# Nanobody substitutions against a Methylobacteriaceae protein

The target is a Methylobacteriaceae protein of unassigned function, or possibly one domain of it.

Target sequence: MFRRPLSPTRLVRAAVLGAALLSTSTAAEARRAALRADVEGYAMAACLTRQDVPYLREQGHLWGNAILQRGHGSVEDWTTLADAVGAAAARQTMSMARGDGAVHDALKPMPLLFCHELVRSPAVRAAKVRAMRHLAPDYR

Starting nanobody: QVQLVESGGGLVQAGGSLRLSCAASGFTVSSYNQYWYRQAPGKEREWVAAIFFTGDFAEYADSVKGRFTISRDNAKNTVYLQMNSLKPEDTAVYYCYVRVSDEYWGQGTQVTVSA

This is the structural model for those sequences.
Amino acid sequence: MFRRPLSPTRLVRAAVLGAALLSTSTAAEARRAALRADVEGYAMAACLTRQDVPYLREQGHLWGNAILQRGHGSVEDWTTLADAVGAAAARQTMSMARGDGAVHDALKPMPLLFCHELVRSPAVRAAKVRAMRHLAPDYR
Amino acid sequence: QVQLVESGGGLVQAGGSLRLSCAASGFTVSSYNQYWYRQAPGKEREWVAAIFFTGDFAEYADSVKGRFTISRDNAKNTVYLQMNSLKPEDTAVYYCYVRVSDEYWGQGTQVTVSA
């Protein structure tokens, strides 16, 4: 990002620039990790808000709001990601398990597993990659 | 089946206000982002406002910031666009929009702002 003109203290600036480049490399790794965590979290939050479990919907709303409160990116970046998750959720079959001691037709939904699988689906992976690419400049 | 029905458009003088409503069915508004778009004659449809599924955030096109407010009433499954300080350049058909399995548009409501 920063291209700096040469100055009379070139040797000192070269050493400082080297430290700054190492510092910016370490900071860049931290920013990429923060970006990835927010994109992964926002995709999960978008899935949770669509589950027929009031507690999970609330967690999705709270989590998504916490990410947006960081103030990174544009409307299009976050809305495009959430819309892709929602479209995928509308097409994916709920993950089901047999209940404890239940007869064969007593199936229970697993909305956390559903969301875990959904955010790893090809469509949502592609949306997350796009989101990370577009959002990267805003995580400086 | 997803449906969006806009209402509340009309003719208003510059400086006036209108509130548009988008009654939604076939999905829960608190689970999806909702959007308002508008289309003036001979122009491309343009984004106006978004309300995020999270509930606490809304965003606006620069041309309407400070004048328009998007909101929703989860109990009525309805999204609103409060439009204040209207200008002739706000004249357009206003559409609500959501993406569920597919993209869904309302039929639109005409807003006409006279000088």
């Amino acid at each position: 990002m920063f291209r700096r003109p040469l100055s009379p203290t070139r040797l000192v600036r070269a050493a400082v620039l080297g430290a700054a480049l190492l510092s910016t490399s370490t900071a860049a790794e931290a920013r990429r990790a923060a970006l990835r965590a927010d994109v992964e979290g926002y995709a999960m939050a978008a899935c949770l808000t669509r589950q027929d479990v009031p507690y999970l919907r609330e967690q999705g709303h709270l989590w998504g709001n916490a990410i947006l409160q960081r103030g990174h990116g544009s409307v299009e970046d976050w809305t495009t990601l959430a819309d892709a998750v929602g479209a995928a959720a509308a097409r994916q079959t709920m993950s089901m398990a047999r209940g404890d001691g239940a007869v064969h037709d007593a199936l229970k939904p697993m909305p956390l597993l559903f969301c875990h699988e959904l955010v790893r689906s090809p469509a949502v992976r592609a949306a997350k990659v796009r989101a990370m690419r577009h959002l990267a400049p805003d995580y400086r | 089946q997803v449906q969006l029905v806009e209402s509340g458009g009309g003719l208003v003088q510059a400086g006036g206000s209108l509130r548009l409503s988008c009654a939604a069915s076939g999905f829960t508004v608190s689970s999806y982002n909702q959007y308002w778009y508008r289309q003036a004659p001979g122009k491309e449809r343009e984004w106006v406002a978004a309300i995020f599924f999270t509930g606490d955030f809304a965003e606006y096109a620069d041309s309407v910031k400070g004048r328009f407010t998007i909101s929703r009433d989860n109990a009525k499954n309805t999204v609103y666009l409060q439009m204040n300080s209207l200008k002739p350049e706000d004249t357009a058909v206003y559409y609500c929009y959501v993406r569920v399995s597919d993209e869904y548009w309302g039929q639109g409501t005409q807003v006409t702002v006279s000088a």

Every structure and every verdict on binding here comes from prediction, not measurement.

## Step 1

S31->R + N33->Y + S101->F ranks far worse than the starting nanobody, which remains the template, the best design so far. The original residues make hydrogen bonds to the target: S31 to T49 and R50, N33 to D83, and the S101 backbone to R91. All three replacements are bulkier and may crowd these contacts, but the variant cannot be placed reliably.

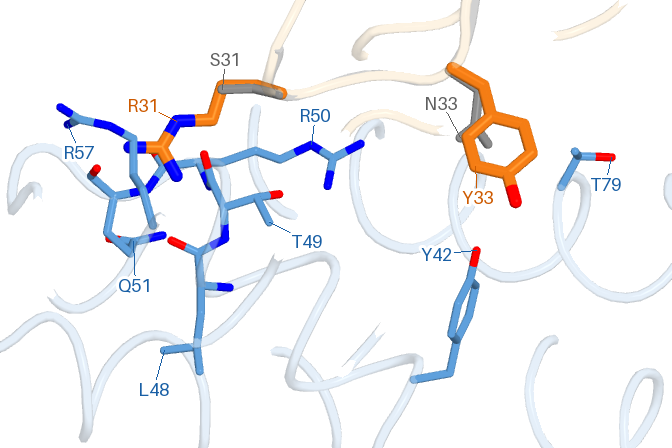
N33->Y and S31->R overlaid on the template's pose near target T49, R50 and T79, with old side chains gray, new ones orange and target residues blue. These views use one predicted model apiece and draw its polar contacts as dashes; the text counts only contacts that most of the models share.

## Step 2

With S31->Q + Y35->H + T54->N, the design ranks far worse. In the template, Y35 hydrogen-bonds to target D83, and T54 to target N65. Histidine may fall short of the aspartate, while glutamine may be too long for serine's place beside target T49. No dependable binding mode emerges to test either idea.

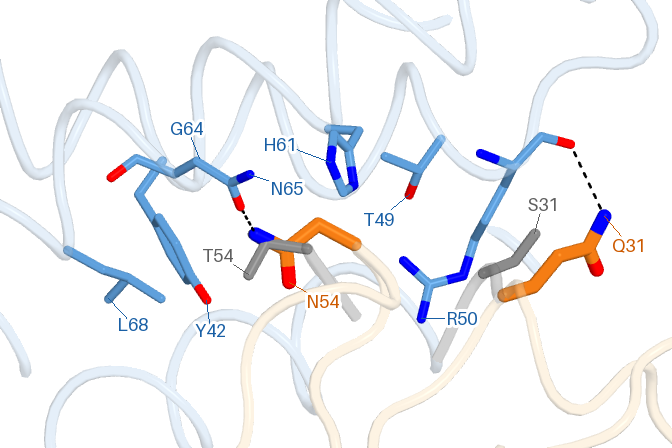
T54->N and S31->Q, with target T49, R50, G64 and N65.

## Step 3

F52->V + T54->G + S101->A ranks far better and becomes the template. In CDR2, F52 lay against target L68, V75 and T79, whereas valine keeps only L68. Glycine gives up threonine's hydrogen bonds to target N65 and just grazes target H61. A101 retains the backbone bond to target R91, and binder N33 gains contact with target T79.

The contacts, mostly losses, do not explain the gain. Smaller neighbors may help binder F53 settle against the target helices, but no substitution can be credited alone.

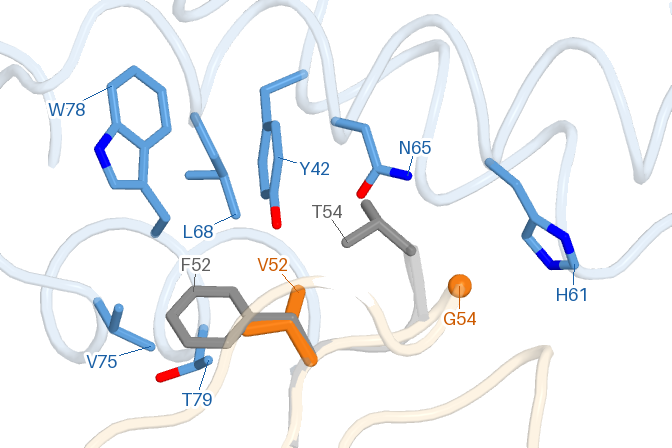
F52->V and T54->G among target H61, N65, L68, V75 and T79.

## Step 4

Against this new template, D56->G + F57->R + A101->D ranks far worse. Binder F57 covers target N65, L68 and Q69, and charged arginine is probably a poor replacement for a ring lying on leucine. D56 only brushes target N65, and A101 bonds through its backbone. The variant's own position is uncertain.

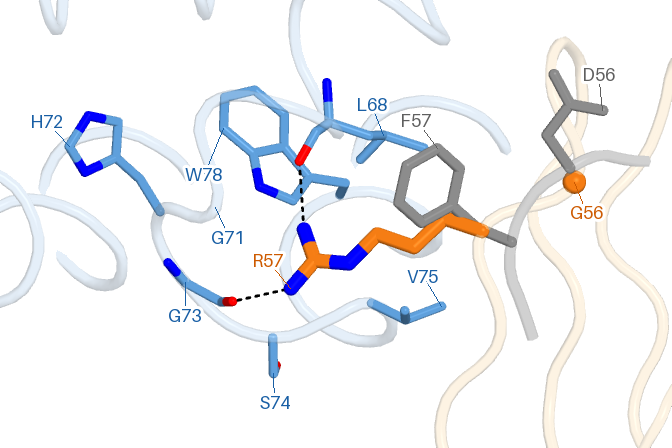
F57->R and D56->G near target L68, H72, V75 and W78.

## Step 5

Y32->D + Y35->H + A58->Y also ranks far worse, with no convincing complex. It removes the tyrosine resting on target R50 and the one bonded to target D83, and adds a large ring where A58 skims target V75. Aspartate could in principle pair with that arginine, but any such benefit fails to rescue the combination.

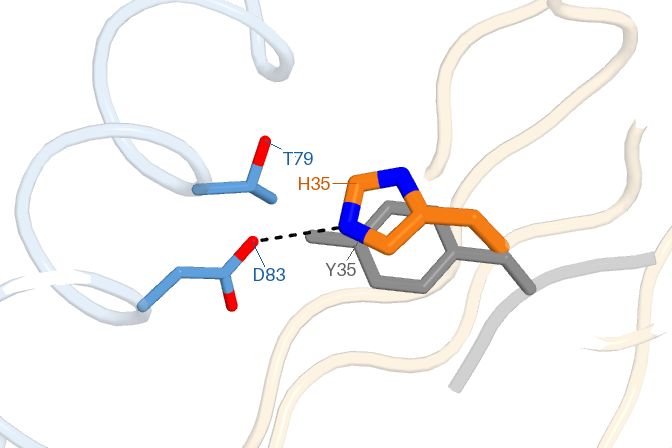
Y35->H beside target T79 and D83.

## Step 6

The combination Y32->H + V52->A + V100->L ranks far worse. Binder Y32 and V52 lean on target R50 and L68 respectively, while V100 lightly meets target G86, A87 and A90. Alanine may be too short to reach L68, though the variant is placed too uncertainly to tell.

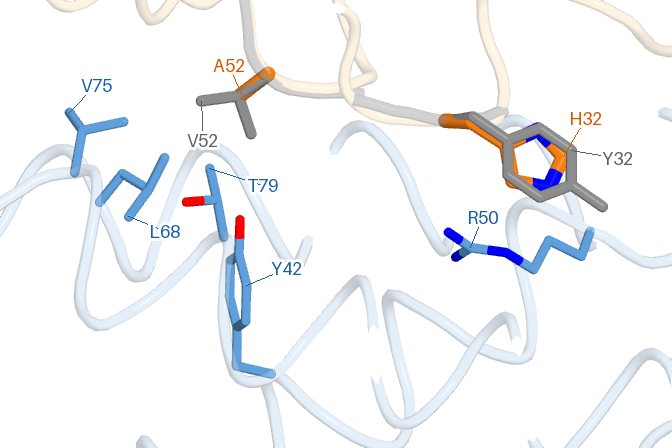
V52->A and Y32->H overlaid on the template's pose, with target R50 and L68.

## Step 7

S31->T + Y35->L + F53->L ranks far worse and yields no trustworthy arrangement. The template's F53 sits in a largely nonpolar pocket of target Y42, A45, A46, T49 and A82, which leucine may fill less well than a flat ring. At binder position 35, leucine has no hydroxyl to offer target D83.

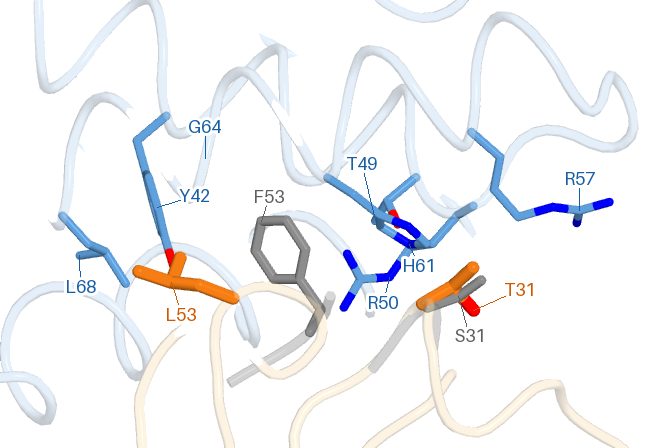
F53->L and S31->T superposed on the template's pose, with target Y42, T49 and R50.

## Step 8

A far worse ranking follows S31->H + F53->L + V100->K. The pocket again loses its phenylalanine, histidine replaces the small hydroxyl bonded to the target T49 backbone, and lysine brings charge toward target A87 and A90. Any of these could hurt, and the new contacts are unresolved.

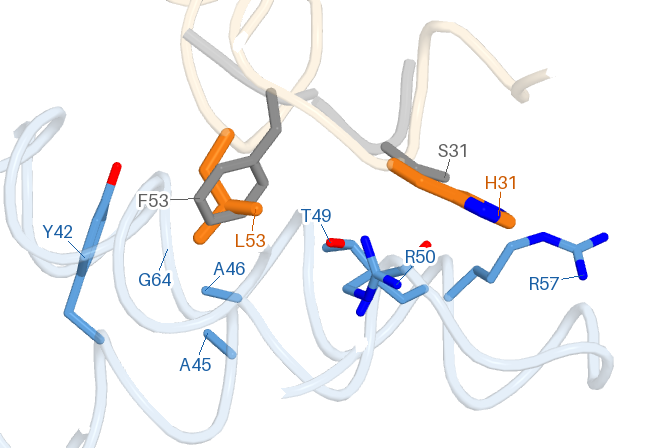
F53->L and S31->H with target Y42, A45, A46 and T49.

## Step 9

F53->N + E59->N + R99->Y ranks far worse, without a credible docking. Small, polar asparagine seems ill suited to the pocket that binder F53 fills. The variant also replaces E59, which touches target V75 and bonds to the target E76 backbone. Removing binder R99's positive charge from beside target R91 does not compensate.

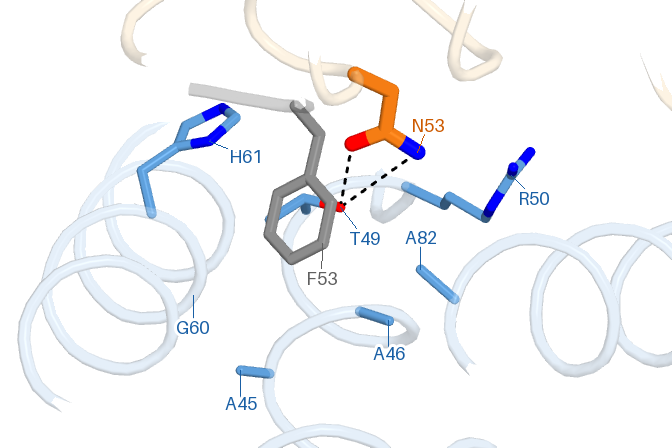
F53->N among target A45, A46, T49 and A82.

## Step 10

With S31->T + Y35->F + D102->G, the nanobody ranks far worse. Phenylalanine lacks the hydroxyl that bonds to target D83, glycine cannot keep D102's salt bridge to target R91, and threonine adds a methyl near target T49. These polar contacts may tolerate little change, although no reliable structure shows what happens to them.

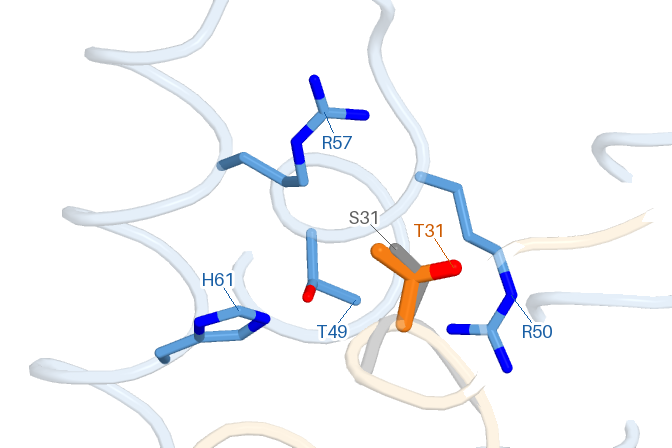
S31->T overlaid on the template's pose near target T49, R50 and R57.

## Step 11

Y32->S + D56->E + A101->T ranks far worse, and its placement is doubtful. Serine cannot cover target R50 as tyrosine does, which offers one explanation. The other substitutions enlarge binder residues at a glancing contact with target N65 and a backbone bond to target R91.

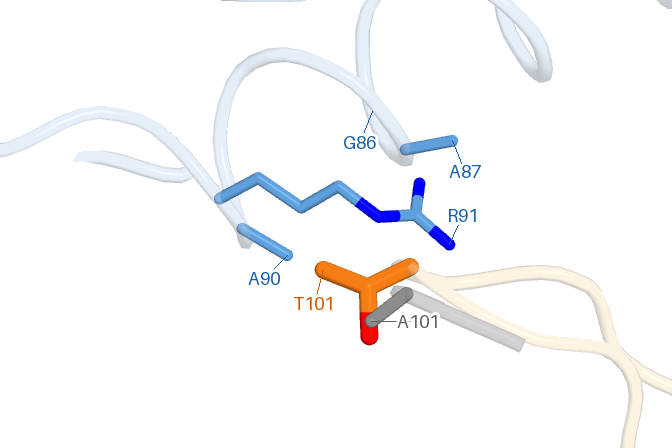
A101->T laid onto the template's pose beside target A87, A90 and R91.

## Step 12

The CDR2 set G54->S + D56->G + F57->I ranks far worse. Serine gains a hydrogen bond to target Y42 and contacts with target G64 and N65. However, isoleucine keeps only target L68 of the ring's partners, G56 makes no lasting contact, and binder V52 shifts from target L68 to T79. The new bond may not repay the lost coverage, or position 54 may do best without a side chain, consistent with step 3.

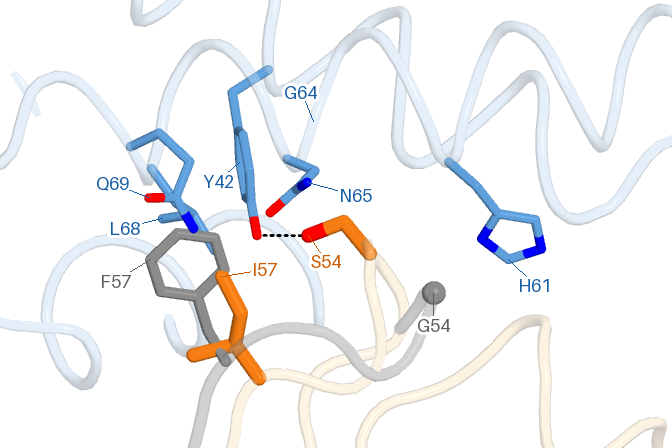
G54->S and F57->I with target Y42, N65, L68 and Q69.

## Step 13

S31->N + D56->E + R99->K ranks far worse despite its conservative chemistry. Asparagine may not reproduce serine's bond to the target T49 backbone, glutamate adds length near target N65, and lysine keeps a positive charge at the position near target R91. Without a well-defined complex, the cause stays open.

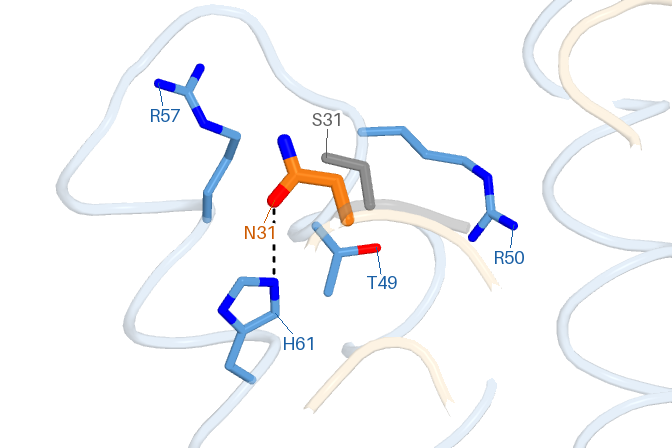
S31->N near target T49, R50, R57 and H61.

## Step 14

S30->A + V52->T + R99->Q ranks better and replaces the template from step 3. The A30 backbone bonds to target T49 as well as H61, and threonine, similar in shape to valine, stays against target L68. Neutral Q99 only brushes target D83 and A87, plausibly relieving repulsion from target R91.

Elsewhere, binder S31 gains a hydrogen bond to target R57, and F53 adds a backbone bond to target H61 and contact with G64. Binder D102 loses its salt bridge to target R91. Both charge relief and a closer loop fit may contribute.

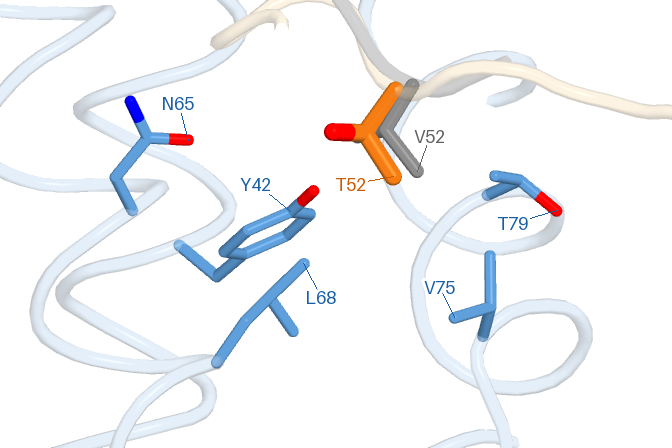
V52->T among target L68, V75 and T79.

## Step 15

S31->T + E59->M + Q99->R ranks far worse and is dropped. Threonine may disturb serine's bonds to target T49 and R57, methionine cannot match glutamate's bonds to the target V75 and E76 backbone, and arginine may restore the repulsion. The modelled position is too uncertain to separate these effects.

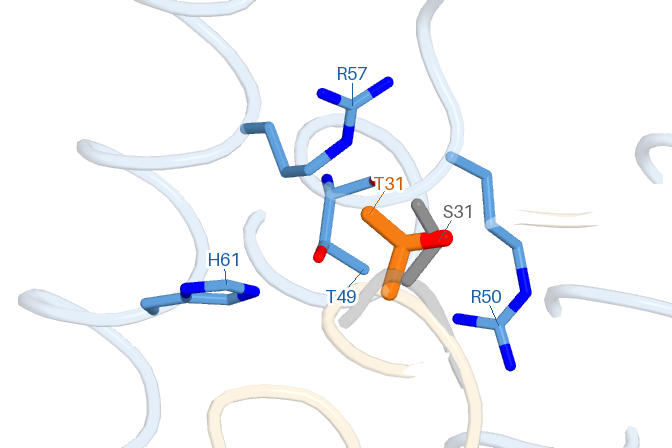
S31->T superposed on the template's pose, with target T49, R50 and R57.

## Final design

The best design comes from step 14 and carries S30->A + F52->T + T54->G + R99->Q + S101->A. It ranks far better than the start, with a confidently predicted interface.

Final sequence: QVQLVESGGGLVQAGGSLRLSCAASGFTVASYNQYWYRQAPGKEREWVAAITFGGDFAEYADSVKGRFTISRDNAKNTVYLQMNSLKPEDTAVYYCYVQVADEYWGQGTQVTVSA

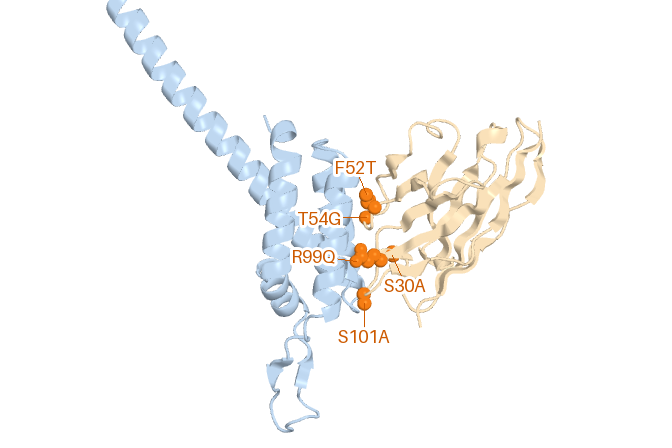
The final complex, with the target pale blue, the binder pale orange and side chains that differ from the start as orange spheres.

## What this target wants

The predictions favor an aromatic F53 in the target pocket around Y42, A45 and A46, with F57 across target N65, L68 and Q69 and Y32 on target R50. Polar binder residues surround them: a small S31 at target T49 and R57, hydrogen-bond donors N33 and Y35 at target D83, and E59 at the target V75 and E76 backbone.

The better-ranked combinations have valine or threonine at binder position 52, glycine at 54 and alanine at 101, and the best adds alanine at 30 and neutral glutamine at 99. The predictions argue against enlarging S31, replacing the aromatic contacts or removing the Y35 hydroxyl. Because substitutions always come in groups, each single-position preference remains an inference.